# A minibinder for a bacterial NAD(+) diphosphatase

A tyrosine on a strand of the target sits between a cluster of acidic side chains and a set of polar loops, and two helices of the starting binder rest against it. The target is NAD(+) diphosphatase from Corynebacterium argentoratense, possibly one domain of it, and the binder is a helical protein of 81 residues. Every structure and binding outcome here is computed, not measured.

Target sequence: MDADPQETYPRIDPAIIVAVRNKDTLLMARNAQRPGFFSLIAGYVSVEETIEDTVARELMEETGLRCHNVQYWGSQPWRNNTLMLGFFADSDGVVVGEPDGELEEIRWMTRHDIEALGKEQLPNPASIARRMINEWIHDQPRRP

Starting binder: QSNIEQLEELLEEALRTGNYRRAARRALRYLFRNREVSPRFLSILARMARAQGDEELYRKLARGEASQSELARFLQRVIAQ

A model of the two together, with the target as the first chain:
Amino acid sequence: MDADPQETYPRIDPAIIVAVRNKDTLLMARNAQRPGFFSLIAGYVSVEETIEDTVARELMEETGLRCHNVQYWGSQPWRNNTLMLGFFADSDGVVVGEPDGELEEIRWMTRHDIEALGKEQLPNPASIARRMINEWIHDQPRRP
Amino acid sequence: QSNIEQLEELLEEALRTGNYRRAARRALRYLFRNREVSPRFLSILARMARAQGDEELYRKLARGEASQSELARFLQRVIAQ
Repeated sequence: MDADPQETYPRIDPAIIVAVRNKDTLLMARNAQRPGFFSLIAGYVSVEETIEDTVARELMEETGLRCHNVQYWGSQPWRNNTLMLGFFADSDGVVVGEPDGELEEIRWMTRHDIEALGKEQLPNPASIARRMINEWIHDQPRRP
Repeated sequence: QSNIEQLEELLEEALRTGNYRRAARRALRYLFRNREVSPRFLSILARMARAQGDEELYRKLARGEASQSELARFLQRVIAQ
């Protein structure tokens, strides 16, 4: 085994994106930099953090919410050498922390609420965010 | 008043006090969310890089040549301190 100089290997920066459920609603968030645009909670994995811990930390920091039942869904390469790791999680919807104020708005949206949003208010259809939202929309709470 | 102006003020305070963790976490999230970032934000990061002894990143920032990945990794190192 030869030495592995760190400067010669491509780096991949992990990030999480999480679709958080509460009953028949999905947590949607609006960034102040993009008025009217809703997406999911996302952020970089920090040093010495598991990706599961990152999900909980990002959610707490941005919204003040706790989560449970964190389940990996899938991944997508993203800009700037980022690997997006997608999760579903559940929350009881109780705000127990102080949000850091970066999000303009957070909303618990029903399927009908999301379907009423215009195309410009939702992530690009090919994005992991949109695919996860669509996955949740089509996974009906009651099935025939 | 805007979220970026608030972040820039938090970063300026971090430079004065040496307490970087909270400001760097928020800066990292701002980088993640935005394809384009404020020139003032980049100027503050350059001063942070110099304060941390990262002269290579400082020079890249001064030339407009720092990648988002380089900035993200810098901020992650600052958080880890």

That tyrosine is the target's Tyr44. Replacements always refer to the binder, and each candidate is built from and compared with the running best, initially the starting design.

## The surface around Tyr44

The first candidate is I4W/R25A/Q68E/S69H. Binder Ile4 grazes target Gln33, while Arg25 hydrogen-bonds to target Ser46 and forms a salt bridge with Glu61. On helix 5, Gln68 hydrogen-bonds to target Tyr44 and Asn80, and Ser69 to target Asp13. The result is a large predicted loss. No reliable bound arrangement emerges, so the cause cannot be traced to one replacement.

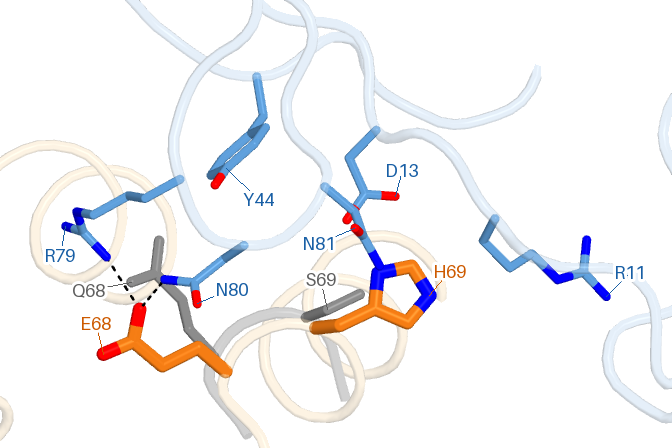
Q68E and S69H near target Asp13, Tyr44 and Asn80, with old side chains gray, new ones orange and target residues blue. Each close-up shows one of several predicted models, with close polar atoms joined by dashes; the text counts only contacts that most of the models share.

In F32R/Q68R/S69D/Q76E, positions 68 and 69 change along with Gln76, which hydrogen-bonds to the backbone of target Val45, and Phe32, which lies on target Ala15, Ala42, Gly43, Tyr44 and Met84. Predicted binding is far weaker, and the binder's placement is uncertain. Burying arginine's charge on that largely nonpolar patch is one plausible cost.

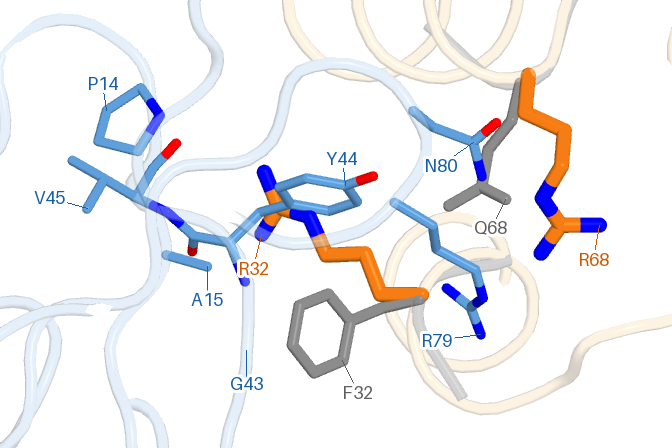
F32R and Q68R, laid onto the earlier design's pose, near target Ala15, Tyr44 and Asn80.

N3Y/F32L/R35E/Q68H also changes Phe32 and Gln68. Of the other two residues, Asn3 touches target Ala32 and hydrogen-bonds to the Glu102 backbone, and Arg35 rests against the like charge of target Arg79. This combination brings a large predicted gain and becomes the running best.

Tyr3 packs against target Gln33 and Glu102, hydrogen-bonding to the latter. Leu32 covers the same patch except Met84, Glu35 still touches target Arg79, and His68 keeps the bond to target Asn80. Binder Arg22 also gains a bond to the target's Asp100 backbone. Better packing and relief of repulsion probably help, though no replacement can be credited alone.

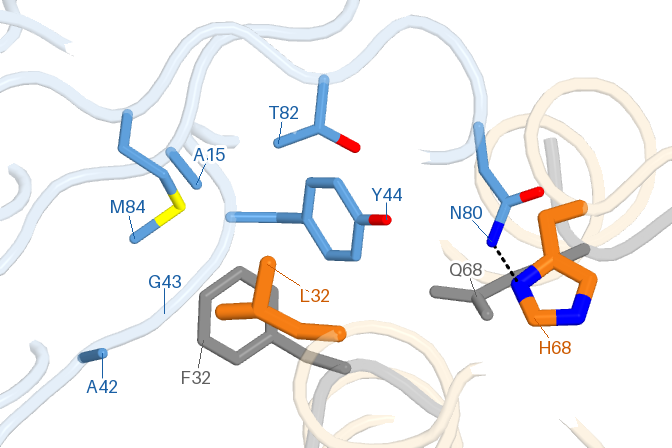
F32L and Q68H beside target Ala15, Ala42, Tyr44, Asn80 and Met84.

## The acidic cluster and other charged contacts

Binder Arg29, on helix 2, forms salt bridges with target Glu58, Glu61, Glu62, Asp100 and Glu102. R29W/E35A/E70Q/R73D replaces it together with Glu35, beside target Arg79; Glu70, which brushes target Arg11; and Arg73, which lies against target Arg11 and pairs with Asp13. The candidate is predicted to diminish binding greatly, and no dependable complex forms in the model. A likely factor is that tryptophan cannot offset the clustered negative charges.

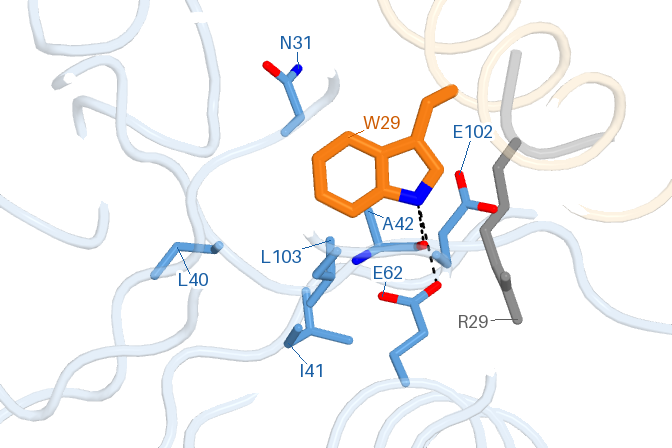
R29W near target Ala42, Glu62, Glu102 and Leu103.

R29L/L32M puts leucine in that acidic cluster and methionine where Leu32 meets target Tyr44 and its neighbors. A large predicted loss follows, again without a trustworthy bound structure. Since leucine to methionine is conservative, the missing positive charge is the likelier cause.

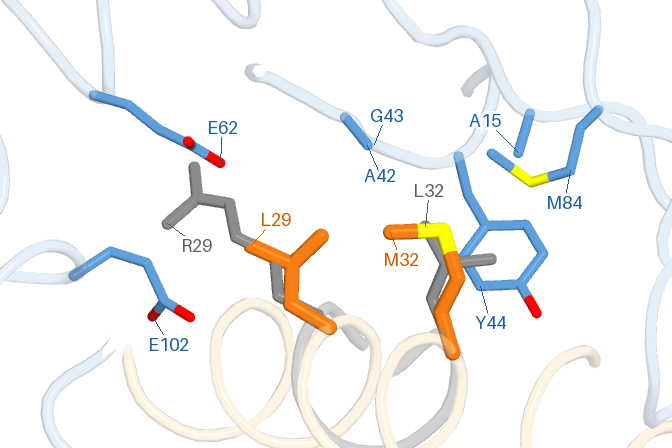
R29L and L32M near target Ala42, Tyr44, Glu62 and Glu102.

Y3W/R29Q/L32F/H68L changes the same two positions, plus Tyr3 and His68, hydrogen-bond partners of target Glu102 and Asn80 respectively. Predicted binding is much weaker. Gln29 hydrogen-bonds to target Glu58 and Glu62, but a neutral amide makes no salt bridges. Trp3 bonds to the target's Asp100 backbone, Phe32 reaches target Met84 again, and Leu68 hardly meets target Asn80. The new contacts apparently do not repay the polar ones given up.

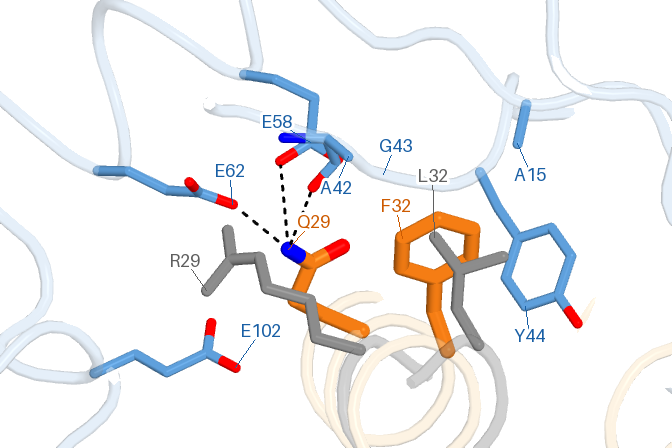
R29Q and L32F near target Tyr44, Glu58, Glu62 and Glu102.

R26P/E35R/E70R/R73E alters Arg26, which pairs with target Glu102 and bonds to the Gly101 backbone. It also reverses the charges of Glu35, beside target Arg79, and of Glu70 and Arg73, near target Arg11. The predicted loss is large. Glu73 does form a salt bridge with target Arg11, but Pro26 and Arg70 make no lasting contact, and Arg35 faces a like charge. Proline, lacking a backbone NH, may also disturb helix 2.

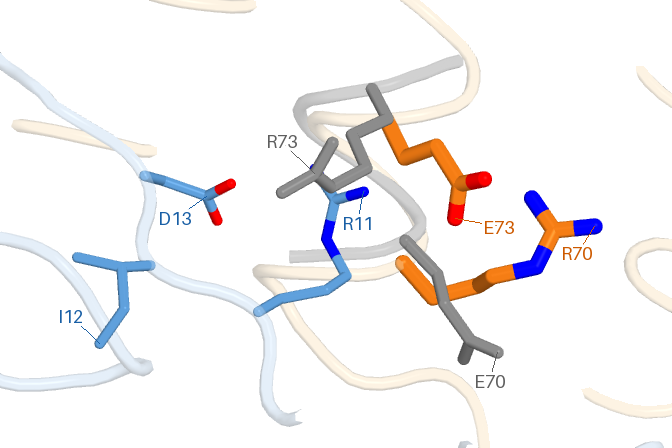
E70R and R73E near target Arg11, Ile12 and Asp13.

## Helix 1 and the target's loops

Y3E/E35R replaces the tyrosine lying on target Gln33 and Glu102 and the glutamate beside target Arg79. It is predicted to diminish binding, and the running best stands. Glu3 hydrogen-bonds to target Asn31 but sits near Glu102, while binder Arg26 loses its salt bridge to that residue. With Arg35 again beside target Arg79, repulsion at either site could contribute.

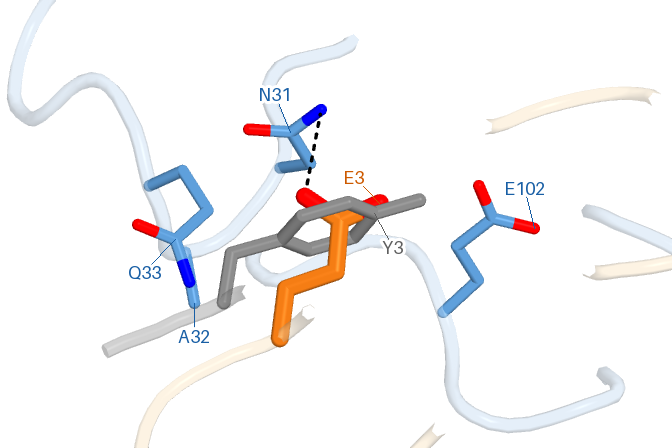
Y3E among target Asn31, Ala32, Gln33 and Glu102.

Y3W/Y30L exchanges two tyrosines: Tyr3, bonded to target Glu102, and Tyr30, only lightly touching target Gln33. Predicted binding falls steeply. Both new side chains pack on target Gln33, and position 3 no longer contacts Glu102. More distant contacts, from binder Arg22, His68 and Ala72, are also lost, suggesting that the binder sits differently.

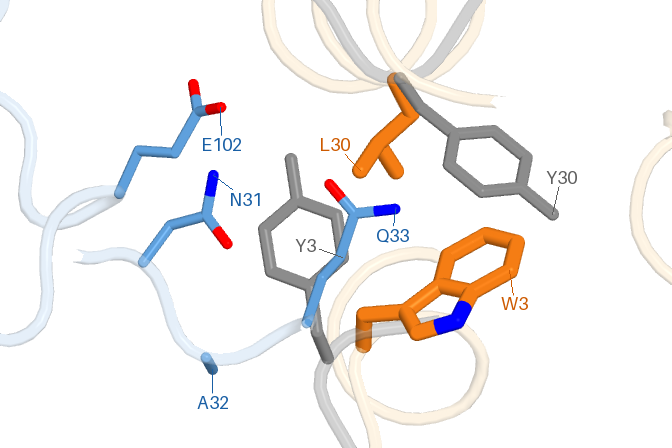
Y3W and Y30L near target Asn31, Ala32, Gln33 and Glu102.

Y3F/R26Q changes two partners of target Glu102, the hydrogen-bonding Tyr3 and the salt-bridging Arg26. Here predicted binding is weaker. Phe3 rests on target Ala32 and Gln33 but has no hydroxyl to donate a bond, and Gln26 only skims target Asp100 and Glu102. The looser hold on this acidic loop probably explains the loss.

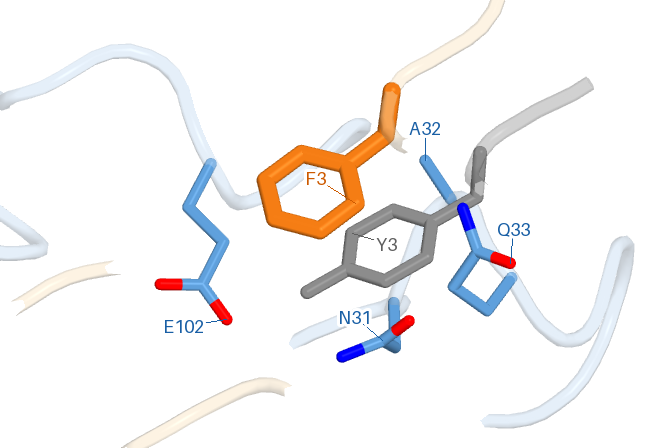
Y3F beside target Asn31, Ala32, Gln33 and Glu102.

Y3K/R29E places a positive charge where Tyr3 meets target Glu102 and a negative one where Arg29 meets the whole acidic cluster. The model gives a large predicted loss and no convincing placement. Glutamate among so many carboxylates is the obvious suspect, so little can be concluded about Lys3.

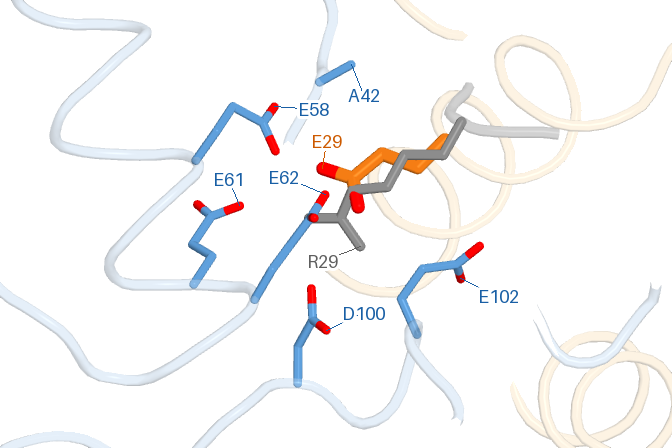
R29E near target Glu58, Glu61, Glu62, Asp100 and Glu102.

Y3E/L32F replaces Tyr3 at the target's loops and restores the original phenylalanine where Leu32 lies on target Tyr44. Predicted binding is far weaker. Glu3 touches target Glu102 without a hydrogen bond, and binder Arg22 loses its bond to target Asp100. Phe32 adds contact with target Met84, a reminder that touching more residues need not make a better design.

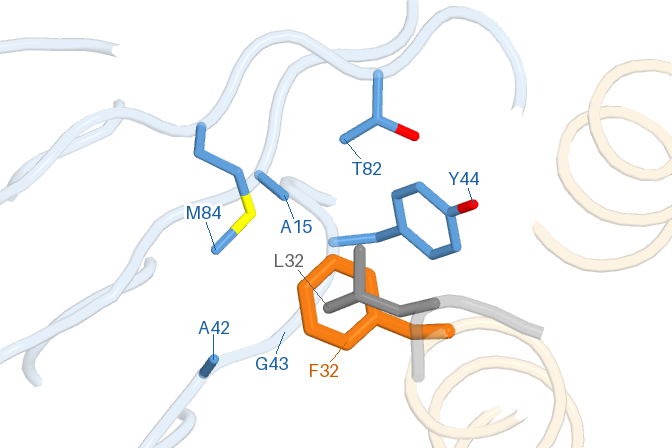
L32F beside target Ala15, Ala42, Gly43, Tyr44 and Met84.

Y3E/S69E couples the same tyrosine replacement with a change to Ser69, which bonds to target Asp13. It is predicted to diminish binding sharply. Glu3 packs on target Asn31, Ala32 and Gln33, while Glu69 bonds to target Asn81, perhaps pushed from Asp13 by their shared charge. Binder Ala72 also loses touch with target Tyr44.

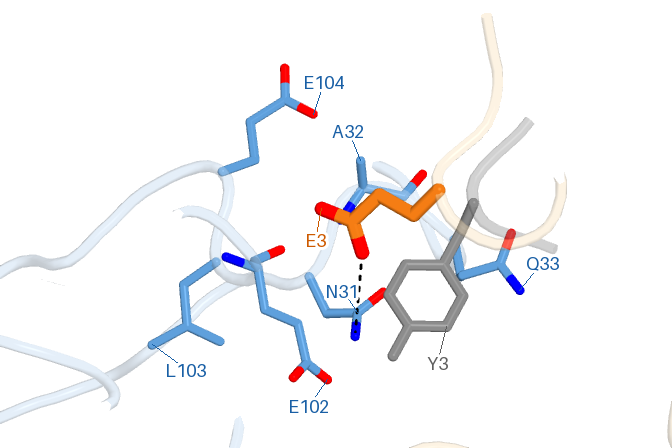
Y3E near target Asn31, Gln33, Glu102 and Glu104.

## Along helices 2 and 5

In R33Q/Q76N, binder Arg33 starts with salt bridges to target Glu62 and Glu102 and a bond to the Ala42 backbone, while Gln76 bonds to the backbone of target Val45. The pair is predicted to boost binding and is carried into the running best. Binder Gln33 hydrogen-bonds to target Asn31 and Gln33 and keeps a backbone bond to Arg79. The shorter Asn76 preserves the bond to target Val45. A neutral amide may suit the neighboring loop, but the contacts do not clearly explain why giving up salt bridges pays.

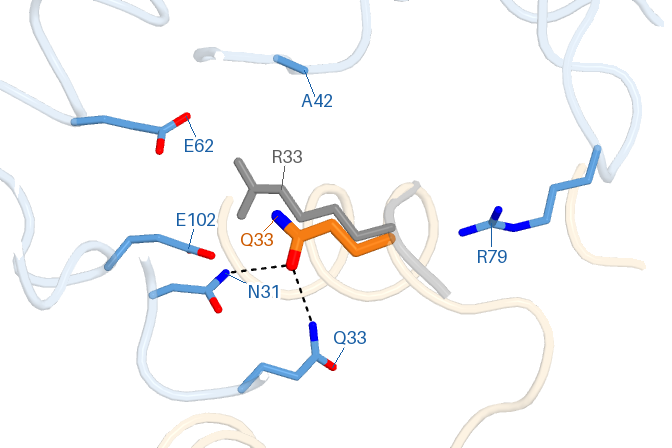
R33Q near target Asn31, Gln33, Glu62 and Glu102.

R29E/E35D reverses the charge facing the target's acidic cluster and shortens the side chain touching target Arg79. A large predicted loss results. Asp35 gains a salt bridge with target Arg79 and a hydrogen bond to Asn80, but Glu29 lies close to target Glu58, Glu62 and Glu102. That repulsion probably overwhelms any benefit at position 35.

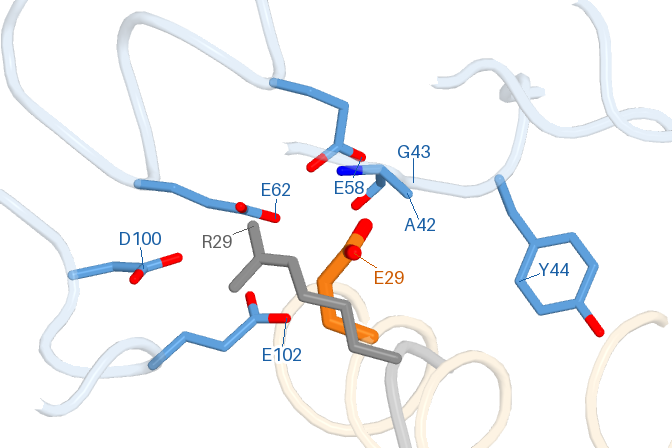
R29E near target Glu58, Glu62, Asp100 and Glu102.

Y3N/A80Y reverts Tyr3, now spread across target Asn31, Ala32, Gln33 and Glu102, and enlarges Ala80, which touches target Val47. Predicted binding is much weaker. Asn3 keeps only a bond to the target's Glu102 backbone. Tyr80 packs on target Ser46 and Val47 and bonds to the latter's backbone, which seems too little to make up for the ring lost at position 3.

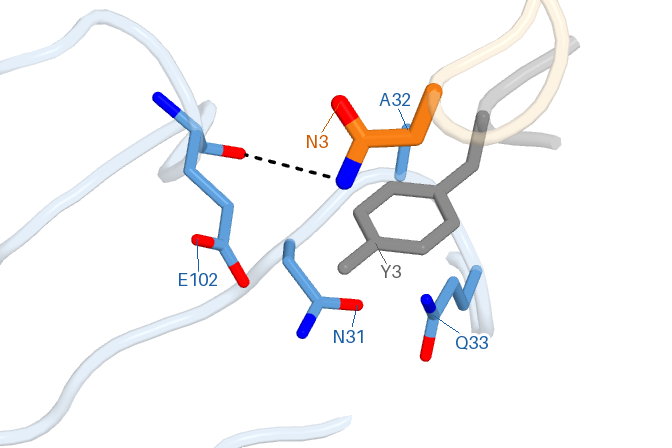
Y3N beside target Asn31, Ala32, Gln33 and Glu102.

A72V/R73H changes Ala72, resting on target Tyr44, and Arg73, which now touches the like-charged target Arg11 without pairing with Asp13. This gives a predicted gain, and both replacements are kept. Val72 reaches target Asp13 as well as Tyr44. His73 still packs on target Arg11, and binder Ser69 now does so too. Fuller packing and the removal of repulsion by a mostly neutral histidine are both plausible reasons.

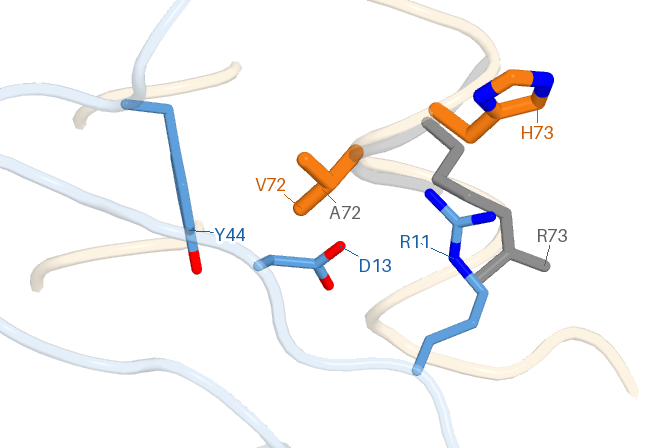
A72V and R73H beside target Arg11, Asp13 and Tyr44.

## What the target wants from a binder

The overall best design carries N3Y/F32L/R33Q/R35E/Q68H/A72V/R73H/Q76N. Its modelled interface is confident, and its predicted binding is far stronger than that of the starting design.

Final binder: QSYIEQLEELLEEALRTGNYRRAARRALRYLLQNEEVSPRFLSILARMARAQGDEELYRKLARGEASHSELVHFLNRVIAQ

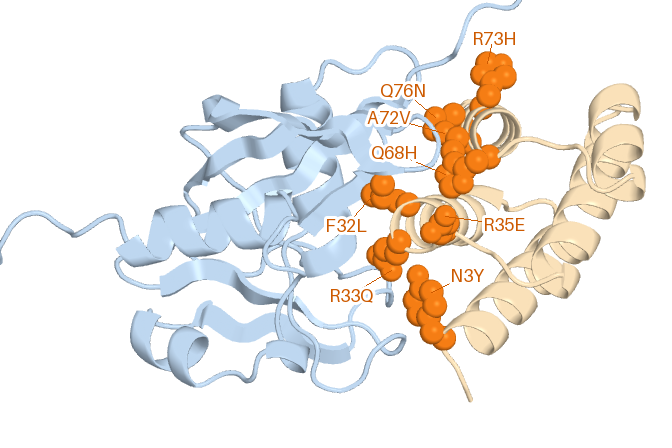
The final complex, with the target pale blue, the binder pale orange and side chains that differ from the start shown as orange spheres.

Because every candidate combines replacements, preferences at single positions remain inferences. The predictions most consistently favor arginine at binder position 29, facing the target's acidic cluster, and tyrosine at position 3, offering a ring for packing and a hydroxyl for target Glu102. Every candidate that gives up either residue has weaker predicted binding. Binder Arg22, Arg25 and Arg26 support this face through target Asp100, Glu61 and Glu102.

Around target Tyr44, the predictions favor aliphatic side chains at binder positions 28, 32 and 72. Polar residues suit the edges: glutamine at 33, histidine at 68, serine at 69 and asparagine at 76 all make hydrogen bonds. Beside the target's Arg79 and Arg11, the favored residues are glutamate at binder position 35 and histidine at 73.

The predictions argue against neutralizing or reversing the charge at position 29, placing acids near target Glu102 or Asp13, setting arginine against the target's arginines, burying a charge at position 32, and putting proline into helix 2.